A tryptophan stands among leucines and lysines on the helical surface studied here, part of a DUF6922 domain-containing protein from Candidatus Nomurabacteria. Its partner was a 66-residue minibinder.

Target sequence: MNINKNIPFSIKRLFWDVNKEKLNTNLHKKNIIERILNYGVLADWKWLSSVYNKKEILETINSKDKFNRKNIRQGASHLASILFK

Starting binder: NNYDYDFSGLTKDEARIKFKKILDKLGLKLSDDDISPIIDYFISDDISDAELNENFKQFLDILLSQ

Predicted complex (target, then binder):
Amino acid sequence: MNINKNIPFSIKRLFWDVNKEKLNTNLHKKNIIERILNYGVLADWKWLSSVYNKKEILETINSKDKFNRKNIRQGASHLASILFK
Amino acid sequence: NNYDYDFSGLTKDEARIKFKKILDKLGLKLSDDDISPIIDYFISDDISDAELNENFKQFLDILLSQ
């Protein structure tokens, strides 16, 4: 994974707080995974799995920020851990 | 095959049984410990029947695409 992939409009709408035209699937991997798992519908999760492998998704699910907080909602994190293990 | 994705009106126990039958028919293996949280995530008082059924369909589609 080294080149930006096209991001569907349904996914771009989840990024209301940023310049959507600058989103890059390689550079913004963590933010894209977190946003889709937190706010996307399962069709968005299908797109996510076509772009990132299970290891990349699981690493993001298990990561914590510098304040030892998870950035993904618990229910979504649990479901995604089952789905992508 | 045309799988029955209609989970509307089911209790969590009925949904678990139906979901397990679908998984078995599709050759997908999830433990009972994994199935219960899936049911808990999708069965809630706050979603429409159409949204409920779409969620189960999309979850299965992702599993099958792996």
């Amino acid at each position: 994974m080294n080149i930006n992939k096209n991001i569907p409009f349904s996914i771009k709408r989840l990024f209301w707080d940023v310049n959507k035209e600058k989103l890059n699937t390689n550079l913004h991997k963590k933010n894209i995974i977190e946003r889709i798992l937190n706010y996307g519908v399962l069709a968005d999760w299908k797109w996510l799995s076509s772009v990132y492998n299970k290891k990349e998704i699981l690493e993001t699910i298990n990561s914590k920020d510098k304040f030892n907080r998870k950035n993904i909602r618990q229910g979504a994190s649990h479901l995604a851990s089952i789905l992508f293990k | 095959n045309n799988y029955d994705y209609d989970f509307s009106g089911l209790t969590k126990d009925e949904a678990r049984i139906k979901f397990k039958k679908i998984l078995d028919k599709l050759g997908l293996k999830l433990s009972d410990d994994d199935i219960s949280p899936i049911i808990d995530y999708f069965i809630s008082d706050d979603i429409s029947d159409a949204e409920l059924n779409e969620n189960f369909k999309q979850f299965l589609d992702i599993l099958l695409s792996q």

Every structure and every effect of a sequence change described here came from computer prediction, not from measurement. The binder faced the target mainly through its second and third helices. Each candidate was built on, and compared with, the baseline, meaning the best design up to that point.

## Candidate 1: position 41

The change p.Tyr41Ile was expected to weaken binding greatly. In the baseline, Tyr41 on helix 2 lay against the target's Gly75, Ala76 and Leu79. The variant gave no reliable pose, so its contacts were unknown. Glycine and alanine leave room for a broad ring, and a short, branched isoleucine may have been unable to cover that surface.

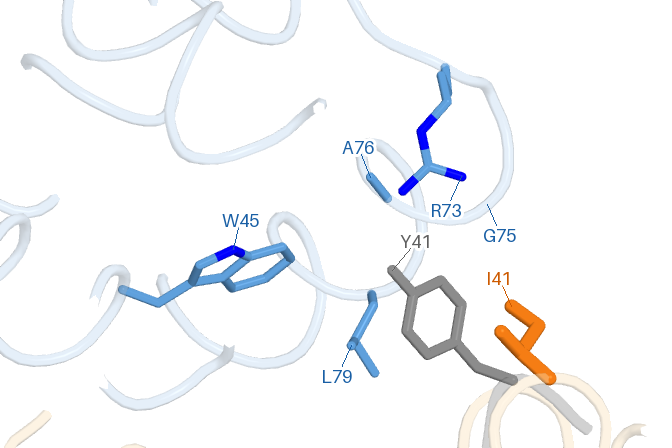
The change p.Tyr41Ile, laid onto the baseline pose, with the old side chain gray, the new one orange, and target residues including Gly75, Ala76 and Leu79 blue. These views use one predicted model apiece and draw its polar contacts as dashes; the description keeps to bonds found in a majority of the models.

## Candidate 2: position 59

For p.Phe59Met, the prediction was weaker binding. Phe59 on helix 3 had touched three target leucines, Leu42, Leu79 and Leu83. Methionine kept only Leu83, although the binder's Ile62 picked up target Phe84. A slender chain apparently could not span the patch as the ring had.

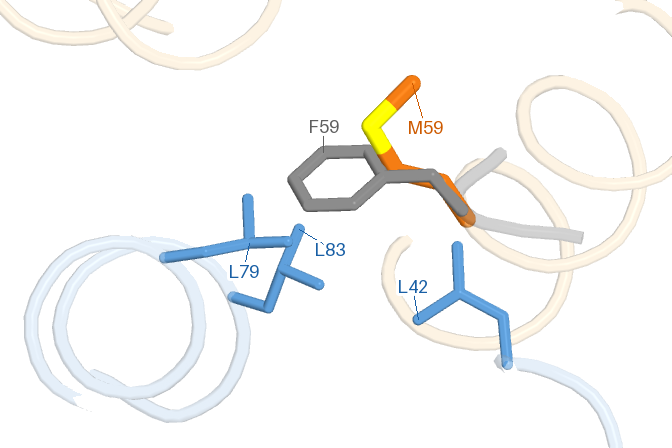
The change p.Phe59Met beside target Leu42, Leu79 and Leu83.

## Candidate 3: position 42

The p.Phe42Leu variant was predicted to bind about as strongly as the baseline. The binder's Phe42, on helix 2, had rested on target Leu42 and Leu79, whereas leucine only grazed the first. Ile62 again gained Phe84. The lost packing seemed to matter little, and the baseline stayed.

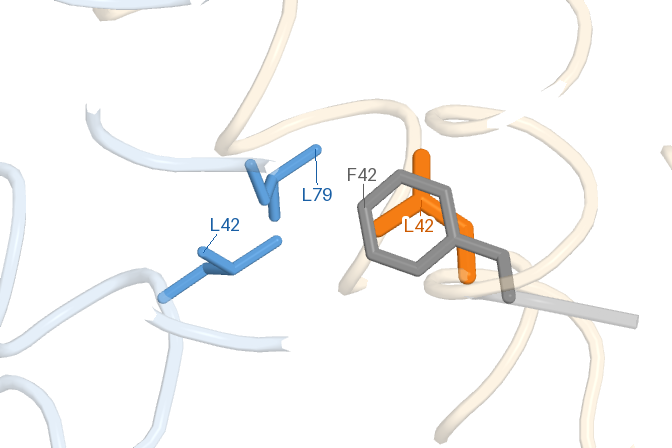
The binder's p.Phe42Leu beside target Leu42 and Leu79.

## Candidate 4: position 63

On helix 3, p.Leu63Lys favored binding in the model. Both side chains packed against target Leu83, so the contacts did not explain the gain. Lysine can pack through its hydrocarbon stem while offering a charged tip to water, which may suit this spot. This candidate became the baseline.

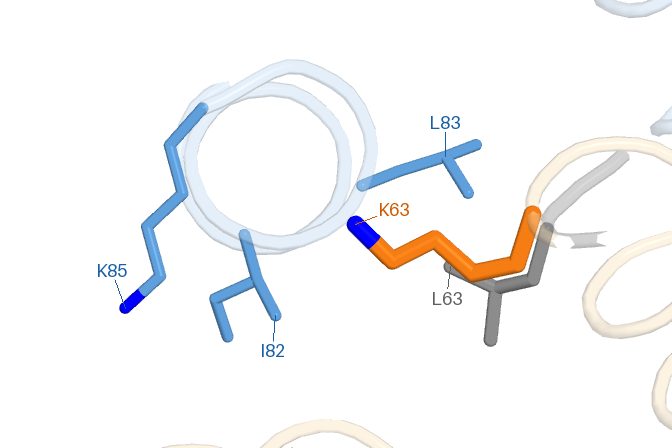
The change p.Leu63Lys beside target Ile82, Leu83 and Lys85.

## Candidate 5: position 61

The p.Asp61Glu variant showed essentially unchanged predicted binding. Aspartate and the longer glutamate each formed a salt bridge from helix 3 to target Lys46, whose flexible side chain could presumably meet either. The change was not kept.

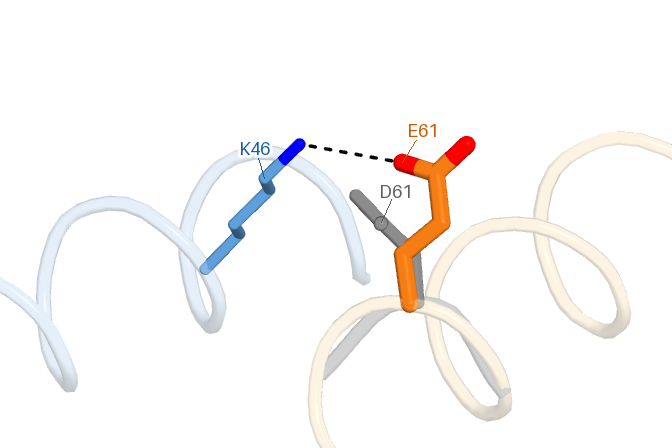
The change p.Asp61Glu beside target Lys46.

## Candidate 6: positions 62 and 66

Following p.Ile62Tyr and p.Gln66Glu together, predicted binding was sharply reduced. Ile62 on helix 3 had nestled among target Trp45, Lys46, Leu83 and Phe84. Gln66, the binder's last residue, had touched target Lys54 and hydrogen-bonded to the backbone of Leu83.

No dependable pose emerged. Tyrosine may have been too bulky, and glutamate lacks glutamine's hydrogen-bond donor, but neither change could be singled out.

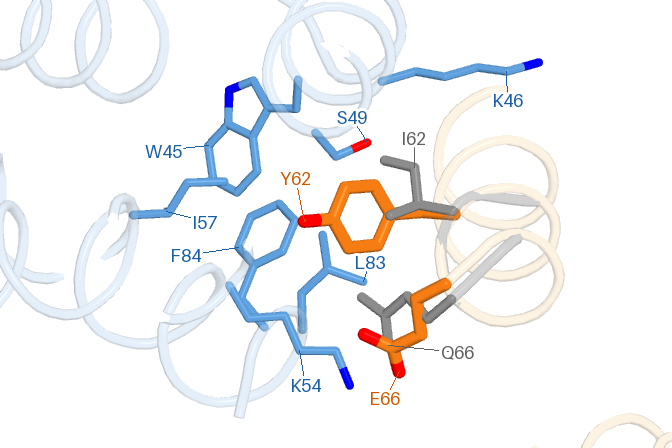
The changes p.Ile62Tyr and p.Gln66Glu, laid onto the baseline pose, near target Trp45, Lys46, Lys54, Leu83 and Phe84.

## Candidate 7: position 62

The change p.Ile62Leu was expected to weaken binding substantially. Leucine held on to target Lys46 and Leu83 but lost Trp45 and Phe84. The binder's Gln58 also left target Ala43, and the salt bridge from Asp61 to Lys46 disappeared. Since leucine and isoleucine are the same size but branch differently, this spot seemed to be selective for shape.

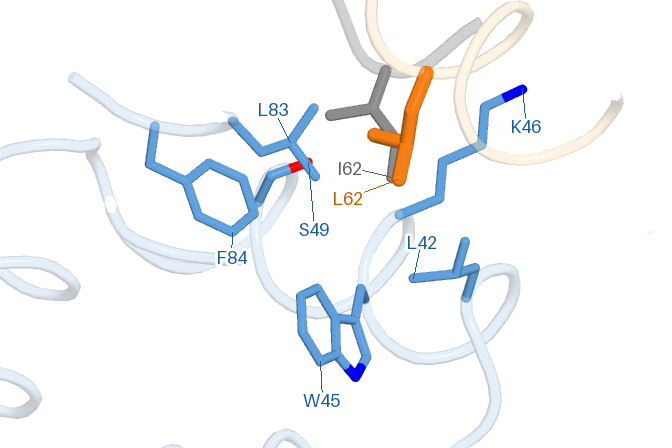
The change p.Ile62Leu among target Trp45, Lys46, Leu83 and Phe84.

## Candidate 8: position 59

With p.Phe59Leu, the computed result was far weaker binding. In this baseline Phe59 touched target Leu79 and Leu83, and leucine reached only Leu83. The losses spread: the binder's Ile38 came away from Leu79, Tyr41 from Ala76, and Ile62 from Leu83. The ring may therefore have helped to seat both helices.

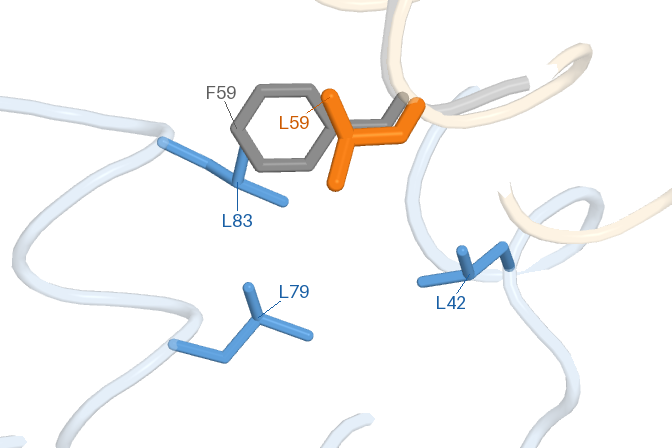
The change p.Phe59Leu beside target Leu42, Leu79 and Leu83.

## Candidate 9: position 34

The p.Asp34His variant was predicted to bind much less strongly. Asp34 on helix 2 had packed on target Ile82 and formed a salt bridge with Lys85. Histidine preserved the packing but not the bridge, suggesting that the negative charge mattered.

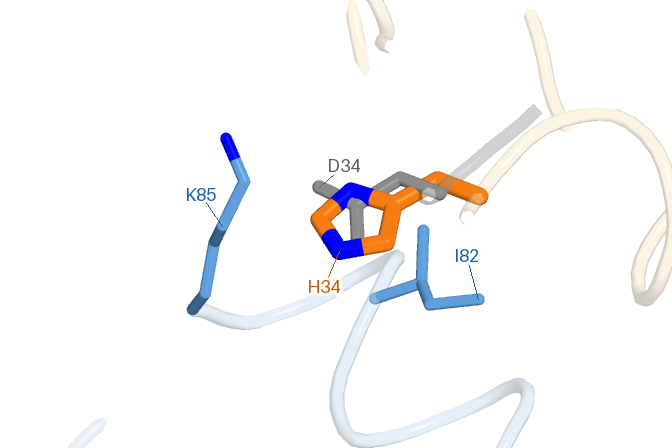
The change p.Asp34His beside target Ile82 and Lys85.

## Candidate 10: positions 34 and 37

Within helix 2, p.Asp34Glu and p.Pro37Ile together favored binding in the model. Glu34 kept both the Ile82 contact and the Lys85 salt bridge, while Ile37 touched target His78 and Ile82, as proline had. Elsewhere, the binder's Lys63 gained a hydrogen bond to the backbone of target Leu83.

Glutamate offers more reach, and isoleucine adds nonpolar surface and restores a backbone hydrogen-bond donor to the helix. Either might have helped, and both entered the baseline.

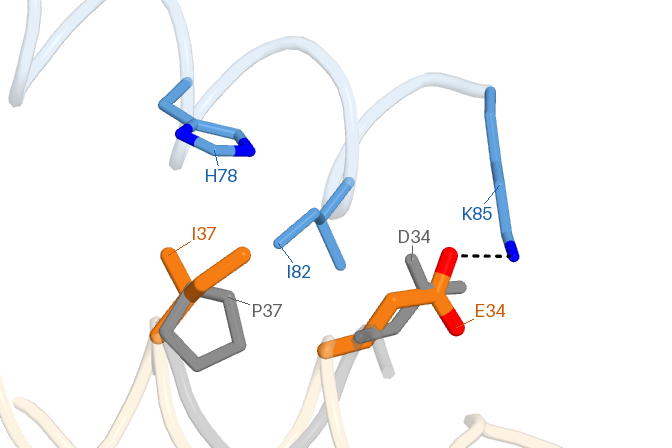
The changes p.Asp34Glu and p.Pro37Ile beside target His78, Ile82 and Lys85.

## Candidate 11: position 66

The p.Gln66Arg variant showed reduced predicted binding. Glutamine's packing on target Lys54 and its hydrogen bond to the Leu83 backbone both went. Arginine instead bonded to the backbone of target Ser49 and, through its own backbone, to Lys54. This seemed a poor trade, perhaps because it also brought a positive charge near a lysine.

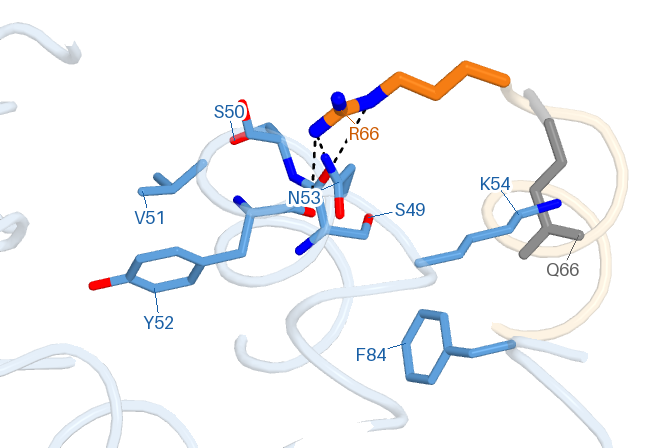
The change p.Gln66Arg near target Ser49, Lys54 and Phe84.

## Candidate 12: position 61

Following p.Asp61Glu, now on the updated baseline, predicted binding was about the same. Either acid again paired with target Lys46, so extra length offered no evident advantage. Asp61 stayed.

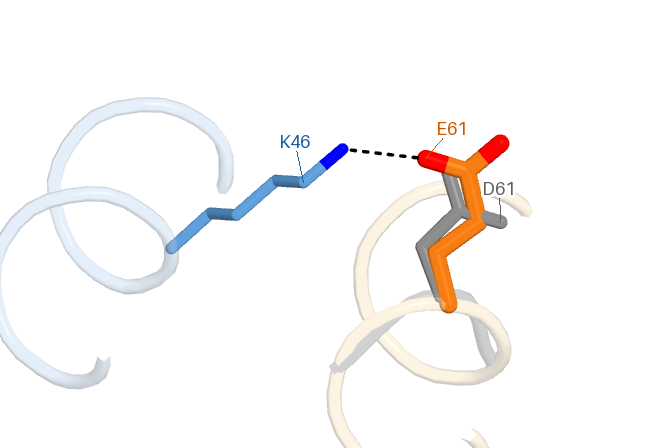
The change p.Asp61Glu with target Lys46.

## Candidate 13: position 34

The change p.Glu34Gln was expected to weaken binding. Glutamine still packed on target Ile82, but the salt bridge to Lys85 was gone. Because glutamine is nearly glutamate's shape without its charge, this pointed to the charge more directly than histidine had.

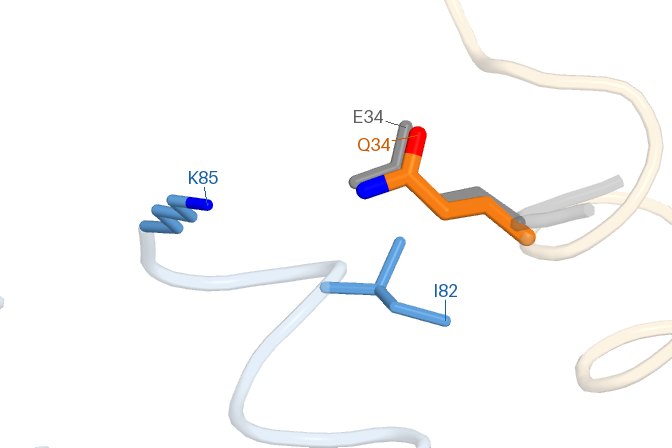
The change p.Glu34Gln beside target Ile82 and Lys85.

## Candidate 14: positions 41 and 59

For the pair p.Tyr41Leu and p.Phe59Leu, the prediction was much weaker binding. Leu41 lost target Ala76 and only brushed Gly75 and Leu79, while Leu59 lost Leu79 and kept Leu83. The binder's Ile38 and Ile62 also parted from Leu79 and Leu83, respectively.

New contacts from Asn55 to target Leu42 and from Asp61 to Lys46 apparently did not compensate. Since p.Phe59Leu had already fared badly alone, the share due to position 41 was unclear.

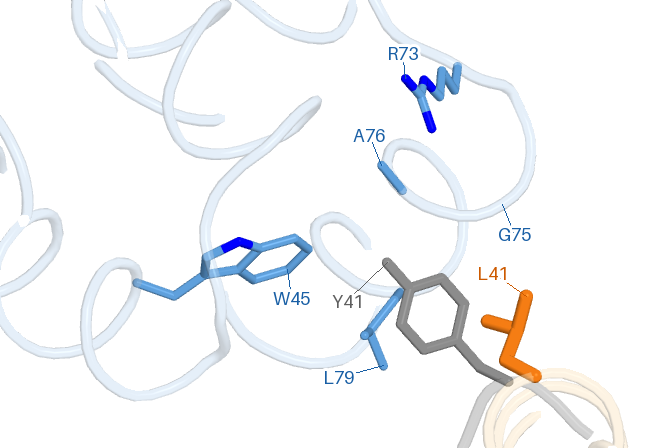
The change p.Tyr41Leu near target Gly75, Ala76 and Leu79.

## Candidate 15: position 58

The p.Gln58Leu variant was predicted to bind more strongly. Like glutamine, leucine packed from helix 3 onto target Leu42 and Ala43, and these nonpolar neighbors plausibly preferred it to a polar amide. The binder's Leu30, in a loop, also gained target Ile82. The improvement came even though Asp61 lost its bridge to Lys46 and Gln66 its packing on Lys54. This candidate became the baseline.

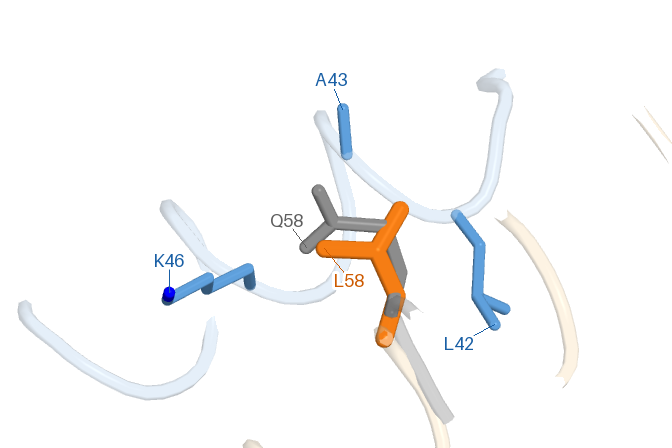
The change p.Gln58Leu beside target Leu42, Ala43 and Lys46.

## Candidate 16: position 41

On helix 2, p.Tyr41Met disfavored binding in the model. Methionine touched target Gly75 and Leu79, just as tyrosine did in this baseline. The binder's Leu30 lost Ile82 and Ile38 lost Leu79, while Ile37 gained His78, Gln66 gained Phe84, and Asp61 recovered its bridge to Lys46. With such mixed shifts the cause was uncertain, though a rigid ring may have supported the surrounding packing better.

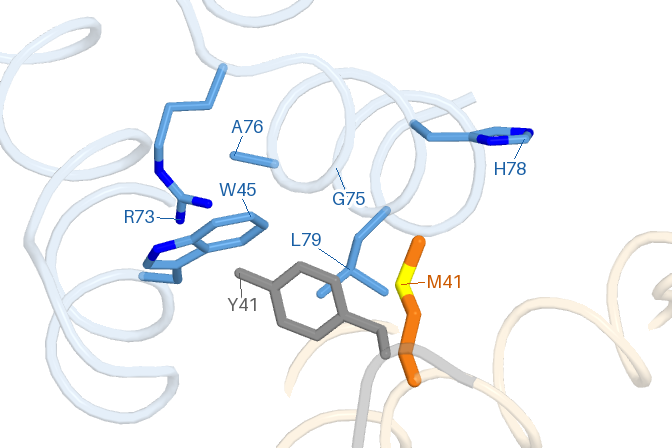
The change p.Tyr41Met near target Gly75, Ala76, His78 and Leu79.

## What this target wants

The best design was candidate 15, carrying p.Asp34Glu, p.Pro37Ile, p.Gln58Leu and p.Leu63Lys. It was predicted to bind far better than the starting binder, with a confidently modelled interface.

Final binder: NNYDYDFSGLTKDEARIKFKKILDKLGLKLSDDEISIIIDYFISDDISDAELNENFKLFLDIKLSQ

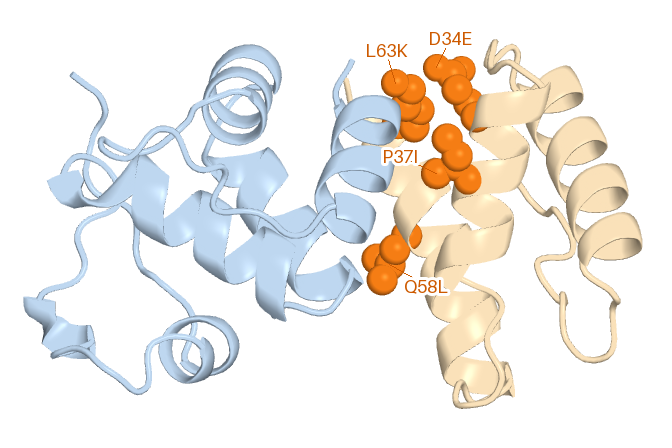
The final complex, with the target pale blue, the binder pale orange, and side chains that differ from the start as orange spheres.

The predictions favored a closely fitted nonpolar center. That meant aromatic rings at binder positions 41 and 59, with tyrosine over target Gly75 and Leu79 and phenylalanine across Leu79 and Leu83. It also meant isoleucine at 62, against Trp45, Lys46, Leu83 and Phe84, and leucine at 58, over Leu42 and Ala43. Leu30, Ile37 and Ile38 covered target Ile82, although Ile37 was only tested with Glu34.

Around that center, the predictions favored an acid at 34 for target Lys85, lysine at 63 near the backbone of Ile82 and Leu83, and glutamine at 66 for the Leu83 backbone. They were tolerant of leucine at 42 and of either acid at 61. They argued against replacing the rings at 41 or 59 with nonaromatic side chains, swapping Ile62 for leucine, removing the charge at 34, or ending the binder with arginine.